Side-chain changes in a minibinder against an SMI1/KNR4 family protein

The target was an SMI1/KNR4 family protein from the Terrabacteria group.

Target sequence: MDEAQLEVETFVLKGVGVVDPAAFAASHPDYLVSIRRDPGEAARWWNWQADQGFPGEGWVSIKLNDAQIMPPDAWTNVGLFWGGVLDAVEGYGNTGFGRGDFSEERAGFSVAKKGPLAIFELRGDRYPVEPSSFLRGLLDAAREFYSWAGRYTRECDPSALTRIKELAEGMLR

Starting binder sequence: GKEEMAEAMLRLVEEHGESMSVEELRDLFASSLGLAKVLAQEGDPENAKKAFSTTLQAREHLRRR

Structure prediction before any mutation:
């Protein structure tokens, strides 16, 4: 299995919920702000959501080997998503299996060792991946998210960047 | 109502989270997350925070399993 080509971008919702999932899926720019392309505006929406008691609503673009694997209507809490990714990477490193929960529909993801490969499962769909490149790509995207959150918002997990560093170092061993 | 539900869920995870099964914790995670979304959309930030706190605590219990 060749290295996983992973492209990830995190978006924040312009609001606290999506009334019309089909409209959301059809026109993401009307509903989402990228933490990479517009970090200040993304943080303004995040902080506004925090004032409503529920920060982190958004969507995560995940292209694996040039294919979008996050459904366009899968609006979710991106803070829970990235926290779940760190939990899954940690579990995988410890036991060969890690899982993260991030959705009220009990949708989650997992990474399970399978010989020289790993099986990544996202919302019920399964993807064989080369684990080193795949997990590194996820950790890079998580680092971007937590760096943005710490720099631009007050809703940050101050230990997350240290945790990511330790997880990445554990993978090199 | 939703206010009493948010309070009850928070008490449940705070008092019994260590003894809850994985499936119970996943149910609580999903239910409290859904409640937090509804409360935030209804403009009730105090109870949205309670429901979301339950979500975060349930996830922490799941991580330790």
């Amino acid at each position: 299995m060749d290295e996983a080509q992973l492209e990830v971008e995190t978006f924040v919702l312009k609001g606290v919920g999506v009334v019309d999932p089909a409209a959301f899926a059809a026109s993401h720019p009307d509903y989402l702000v990228s933490i990479r392309r517009d970090p200040g505006e993304a943080a303004r929406w995040w902080n506004w959501q925090a004032d409503q008691g529920f920060p982190g609503e958004g969507w995560v673009s995940i292209k694996l080997n040039d294919a979008q694997i996050m459904p366009p209507d899968a609006w979710t809490n991106v803070g829970l998503f990235w926290g779940g990714v760190l939990d899954a990477v940690e579990g995988y490193g410890n036991t060969g299996f890690g899982r993260g929960d991030f959705s009220e529909e009990r949708a989650g993801f997992s990474v399970a060792k399978k010989g020289p490969l790993a099986i990544f499962e996202l919302r019920g769909d399964r993807y064989p991946v080369e684990p080193s490149s795949f997990l590194r790509g996820l950790l890079d995207a998580a680092r971007e998210f937590y760096s943005w959150a710490g720099r631009y918002t007050r809703e940050c997990d101050p230990s997350a960047l240290t945790r990511i560093k330790e997880l990445a170092e554990g993978m090199l061993r | 109502g939703k206010e009493e539900m948010a309070e009850a869920m928070l008490r449940l995870v705070e008092e019994h989270g260590e003894s809850m099964s994985v499936e119970e914790l996943r149910d609580l995670f999903a239910s409290s997350l859904g409640l937090a979304k509804v409360l935030a959309q209804e403009g009730d930030p105090e109870n949205a925070k309670k429901a979301f706190s339950t979500t975060l605590q349930a996830r922490e219990h799941l991580r330790r399993r």

All structures and binding effects described here were computed, and none was measured.

The first mutant, L33->V + L62->R, was predicted to be very harmful. In the starting design, the first baseline, L33 on binder helix 2 lay against target F54, L80, S103 and E104, while L62 on helix 3 only grazed target D101. The mutant could not be placed reliably on the target, so neither change could be singled out.

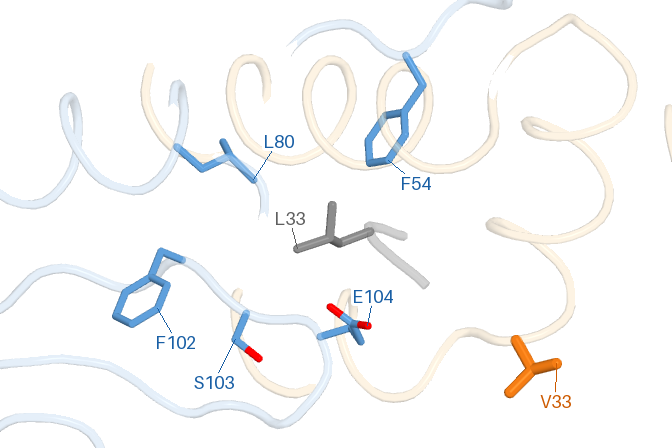
L33->V is overlaid on the earlier pose near target F54, L80 and E104, with the old side chain gray, the new one orange and target residues blue. In every panel, a dashed line is a polar contact in that particular model; the discussion ignores those that don't recur across predictions.

With L33->Y + K37->R, both on helix 2, predicted affinity stayed about level. The tyrosine kept most of the leucine's neighbors and added hydrogen bonds to target E57 and the N77 backbone. The arginine retained the lysine's contact with target F54 and salt bridge to E57, and reached G17, but lost the bridge to E104. Gains and losses may have cancelled.

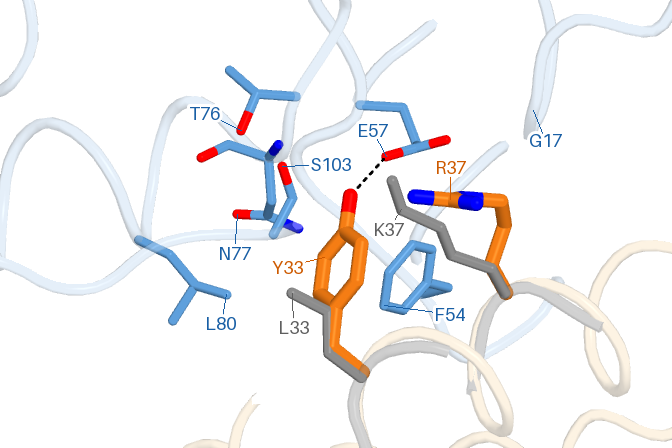
L33->Y + K37->R is shown with target G17, F54, E57, N77 and L80.

V22->T + D27->E, also on helix 2, was predicted to be harmless. Position 22 had no lasting target contact with either side chain. At position 27, glutamate formed the same salt bridge to target R106 as aspartate, suggesting that either length of acid could serve.

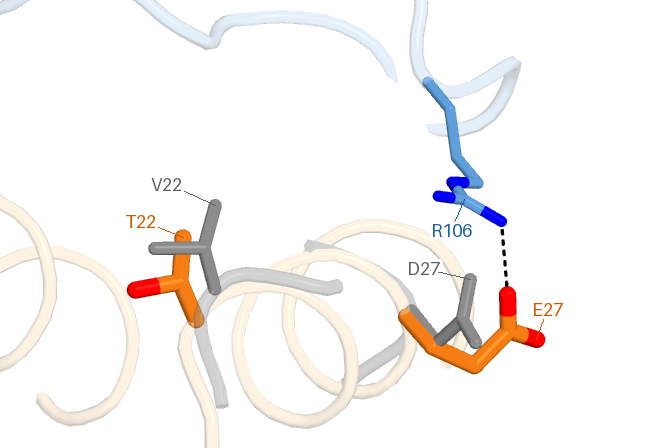
V22->T + D27->E is shown with target R106.

Q41->M was expected to enhance affinity, and this mutant became the baseline. Both side chains at this helix 2 position rested against target V16 and G17. With the partners unchanged, a plausible explanation was that methionine's flexible, nonpolar chain suited this valine and glycine loop better than the glutamine amide did.

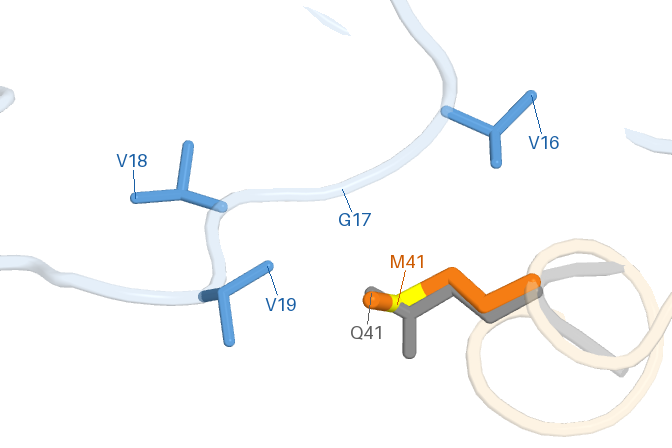
Q41->M is shown beside target V16, G17, V18 and V19.

For A48->L + R59->I, on helix 3, predicted affinity fell sharply. In the baseline, A48 sat against target G53, and R59 brushed the target helix around L80, G83 and D87. No dependable model of the mutant complex emerged. Crowding by leucine or loss of a positive charge near D87 was conceivable, but the two could not be separated.

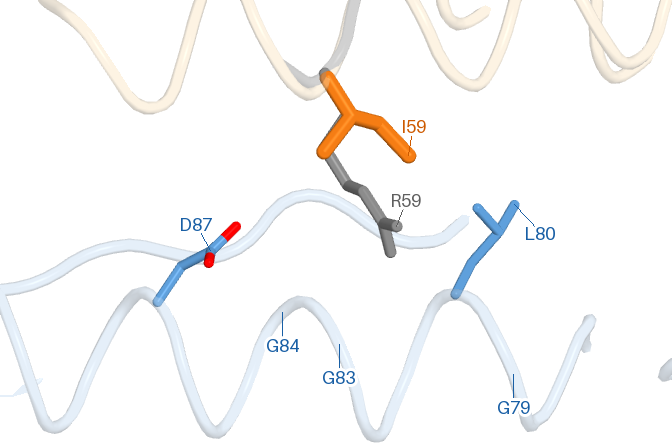
R59->I is overlaid on the earlier pose beside target L80, G83, G84 and D87.

The single change L33->S left predicted affinity essentially where it was. Serine only skimmed target F54, L80, S103 and E104, all of which leucine had pressed against. Although L33 looked like a central hydrophobic anchor, its bulk was apparently dispensable.

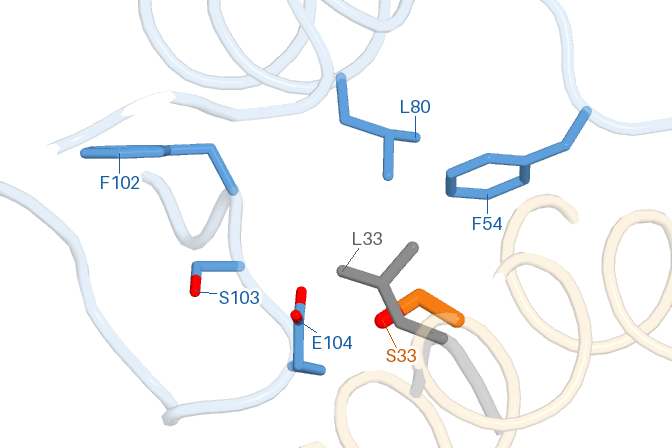
L33->S is shown with target F54, L80, S103 and E104.

P45->T, on helix 3, was predicted to be neutral. Threonine took over proline's contact with target Q52, while binder A48 lost touch with target G53 and binder R59 met target L80. The proline ring did not seem essential here.

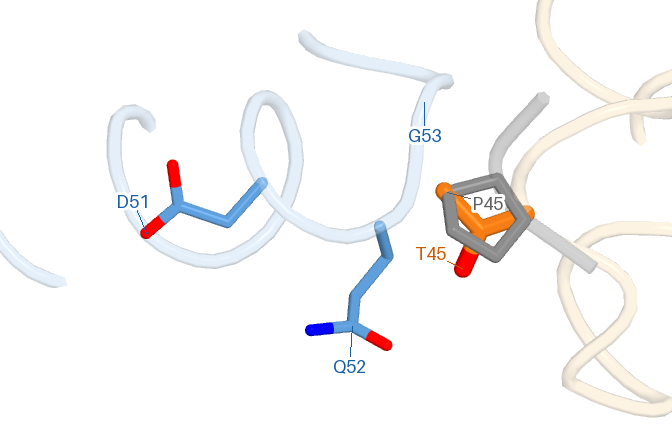
P45->T is shown beside target D51, Q52 and G53.

A30->E was not expected to alter affinity appreciably. Alanine on helix 2 touched target E104 and R106. Glutamate kept both contacts and added a salt bridge to R106 and a hydrogen bond to its backbone. Such bonds can yield little because a charged group must shed water to form them, and binder E23 and D27 already paired with this arginine.

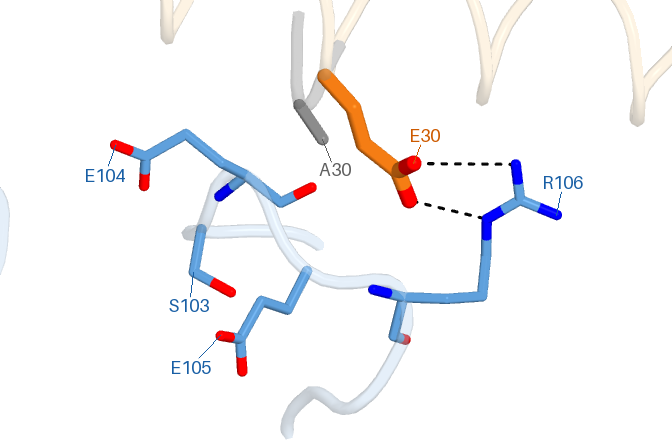
A30->E is shown with target S103, E104, E105 and R106.

The helix 2 pair L33->G + A40->E was predicted to reduce affinity greatly. Both original residues touched target F54, and the mutant's position on the target was too uncertain to interpret. Since serine had been tolerated at 33, lost bulk alone was an unlikely explanation. Glycine might have destabilized the helix, or glutamate might have fitted poorly beside the aromatic ring.

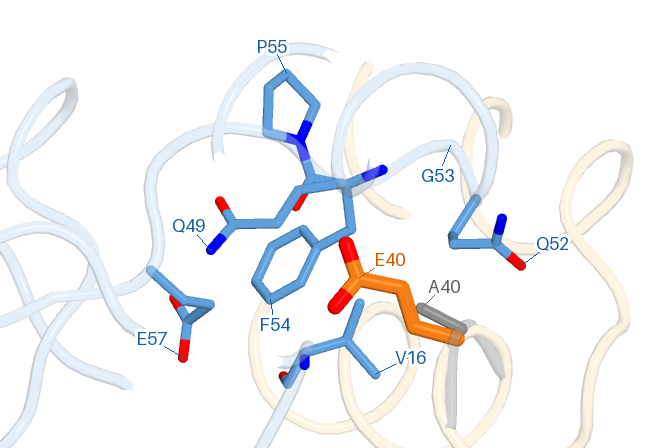
A40->E is overlaid on the earlier pose near target V16, Q52, F54 and E57.

A36->I brought a steep fall in predicted affinity. Isoleucine on helix 2 still touched target F54, as alanine had, but binder L33 and K37 lost their contacts with that ring, and binder M41 lost target V16. The larger, branched side chain probably acted as a wedge, holding its neighbors away from the target.

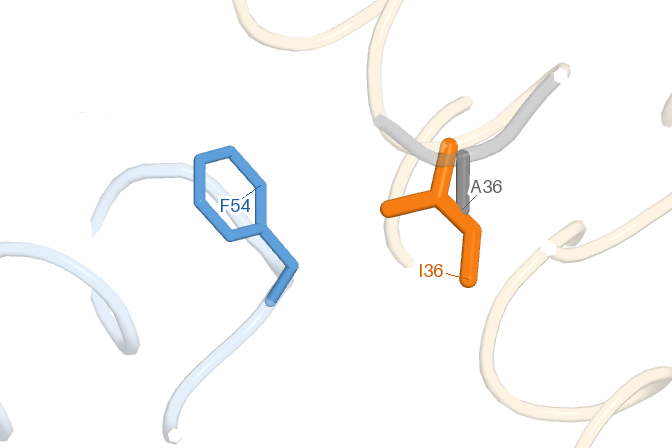
A36->I is shown against target F54.

E23->K + A48->V made no real difference to predicted affinity. The charge reversal on helix 2 removed a salt bridge to target R106, and lysine found no stable partner. Valine on helix 3 kept alanine's contact with target G53 and also reached F54. Either both changes were minor or they offset each other.

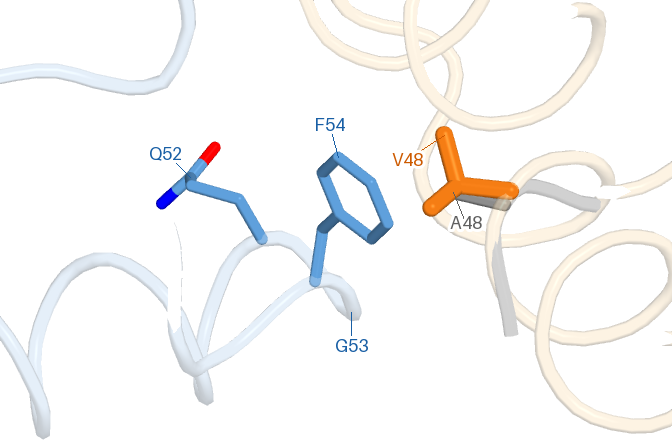
A48->V is shown with target Q52, G53 and F54.

With L33->Q + K37->R, predicted affinity rose, and both changes joined M41 in the baseline. Glutamine preserved leucine's contacts with target F54, L80, S103 and E104 and added a hydrogen bond to the F102 backbone. Arginine kept lysine's salt bridges to target E57 and E104 and its contact with F54, while also lying against G17, E57 and W75. Both residues combine a carbon chain with a polar tip, which plausibly suited this mixed surface. Neither could be credited alone, and R37 had brought no net gain alongside Y33.

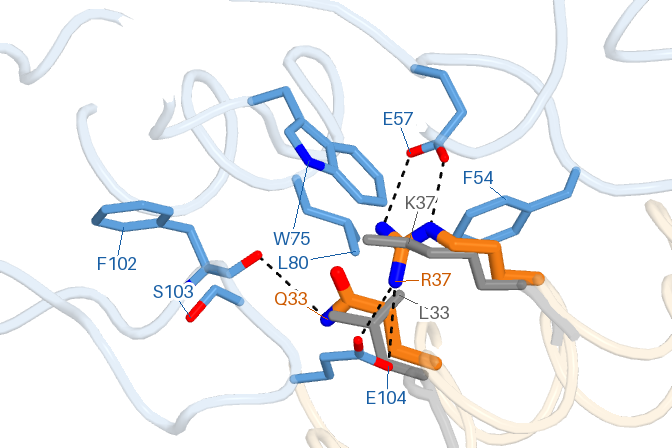
L33->Q + K37->R is shown with target F54, E57, W75, L80, F102 and E104.

R37->K + M41->Q, which restored two starting residues, was predicted to be harmful. Lysine kept target F54 and the E104 salt bridge but lost G17, E57 and W75. Glutamine at 41 gave up target G17 and hydrogen bonded to the V16 backbone. Binder Q33 also lost its bond to target F102, hinting that this bond depended on the surrounding side chains.

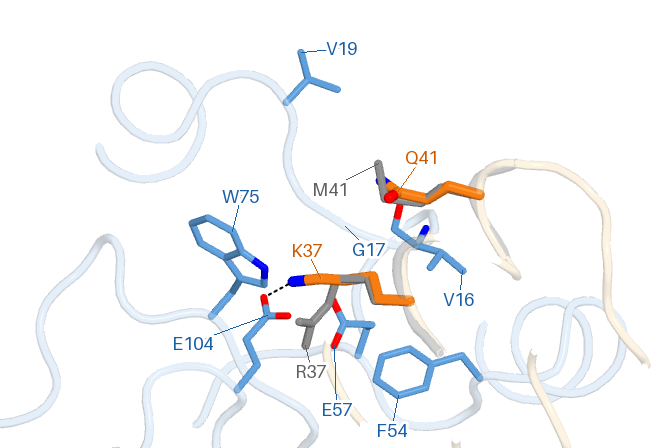
R37->K + M41->Q is shown with target V16, G17, F54, E57, W75 and E104.

R37->L + F52->W was expected to reduce affinity severely. Leucine touched target V16, F54 and W75 but could not replace arginine's salt bridges to E57 and E104. On helix 3, tryptophan kept phenylalanine's contacts with target F54, P55 and L80 and added N77. The bond from binder Q33 to target F102 and the bridge from binder R63 to target E90 disappeared, although binder R59 gained a bridge to target D87. Lost charge pairing was a reasonable suspect, but the larger ring could also have contributed.

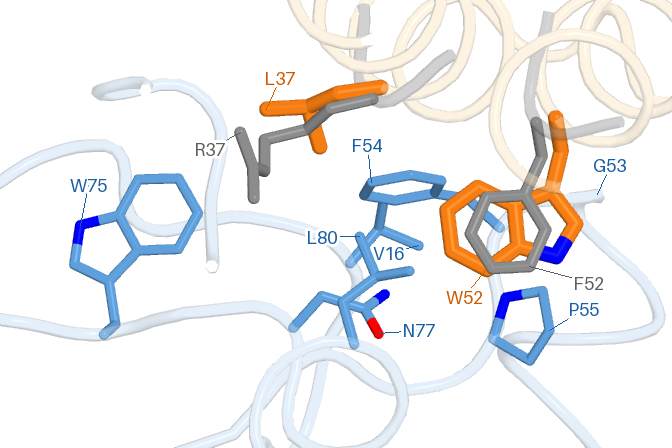
R37->L + F52->W is shown with target V16, F54, P55, W75, N77 and L80.

After M41->N, predicted affinity was about the same. Asparagine lost methionine's contact with target G17 but stayed against V16 and hydrogen bonded to its backbone. Binder R37 also reached target V16, while Q33 lost its bond to target F102. Methionine's earlier advantage over glutamine therefore did not imply that position 41 had to be nonpolar.

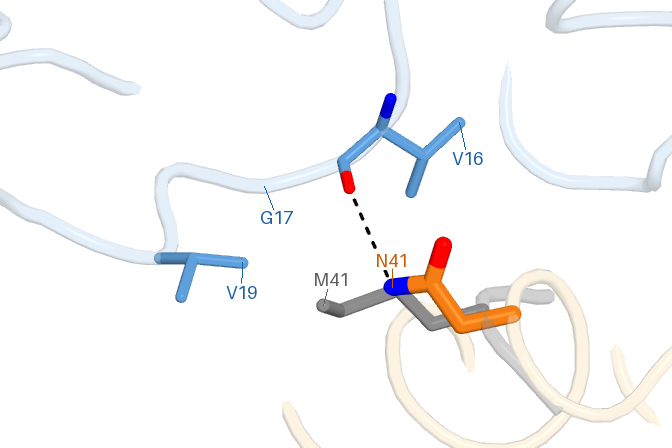
M41->N is shown beside target V16, G17 and V19.

P45->Y was predicted to be highly detrimental. Tyrosine touched target Q52 just as proline had, but contacts shifted along helix 2: binder Q33 lost target F54, R37 lost target G17, and A40 moved from target Q52 to F54. Given that threonine had been tolerated, the ring's bulk probably disturbed how the binder sat.

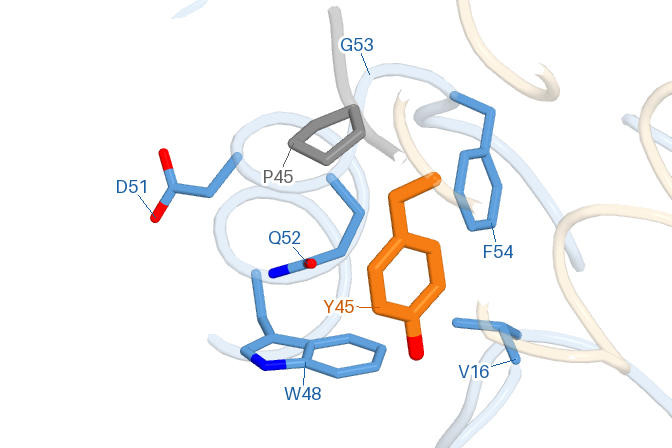
P45->Y is shown with target W48, D51, Q52, G53 and F54.

E23->W had little effect on predicted affinity. The salt bridge to target R106 vanished, and tryptophan made no persistent contact in its place. Together with the earlier lysine mutant, this suggested that the bridge from position 23 contributed little.

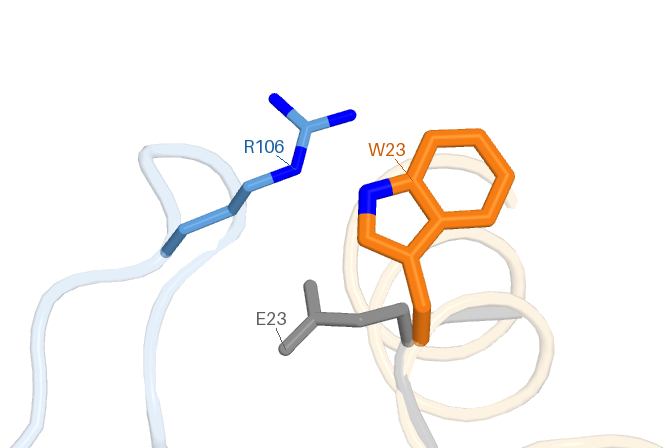
E23->W is shown with target R106.

For Q33->W + R37->F, the predicted loss of affinity was large. Tryptophan kept none of glutamine's target contacts, and phenylalanine merely grazed target V16 and G17, with no salt bridges to E57 or E104. The binder shifted, separating its D27 from target R106 and its F29 from target D101. The rings seemed a poor joint replacement for flexible polar chains, though their separate effects were unknown.

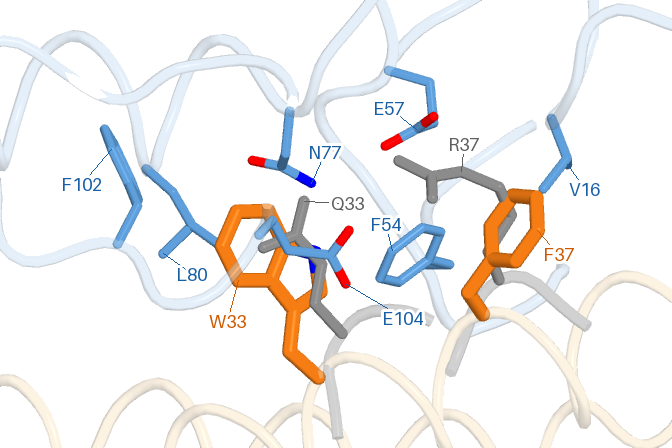
Q33->W + R37->F is shown with target V16, F54, E57, L80, F102 and E104.

The best design overall carried L33->Q + K37->R + Q41->M. Its modelled interface was confident, and its predicted affinity was far above that of the starting design.

Final binder sequence: GKEEMAEAMLRLVEEHGESMSVEELRDLFASSQGLARVLAMEGDPENAKKAFSTTLQAREHLRRR

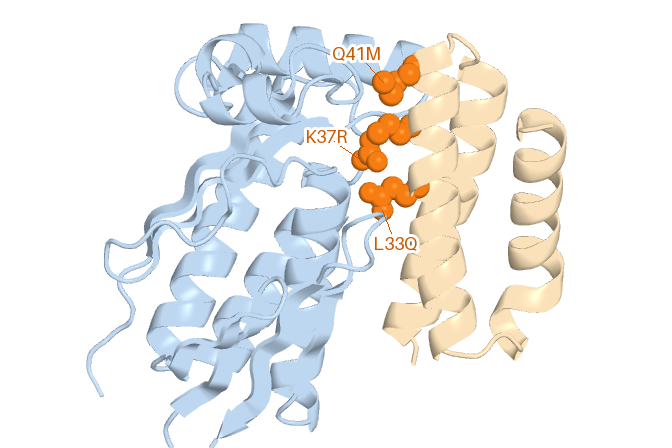
The whole final complex is shown with the target pale blue, the binder pale orange and the changed side chains as orange spheres.

Taken together, the predictions favored a close fit around target F54 and L80, supported by polar contacts. Binder F29 and F52 supplied aromatic packing against L80, although F29 was never varied and F52 never alone. The favored combination on helix 2 was glutamine at 33, reaching the target F102 backbone, with arginine at 37, pairing with target E57 and E104. Against target V16 and G17, methionine at 41 was preferred to glutamine, with asparagine a comparable alternative to methionine.

The predictions also favored small residues where the surfaces came close: alanine at 36, and proline or threonine at 45. Isoleucine at 36 and tyrosine at 45 were the clearest choices to avoid. Replacing the positive charge at 37 with a hydrophobic side chain also fared badly, though only in paired changes. Near target R106, binder positions 23, 27 and 30 tolerated the changes tried, and an extra salt bridge there brought no predicted benefit.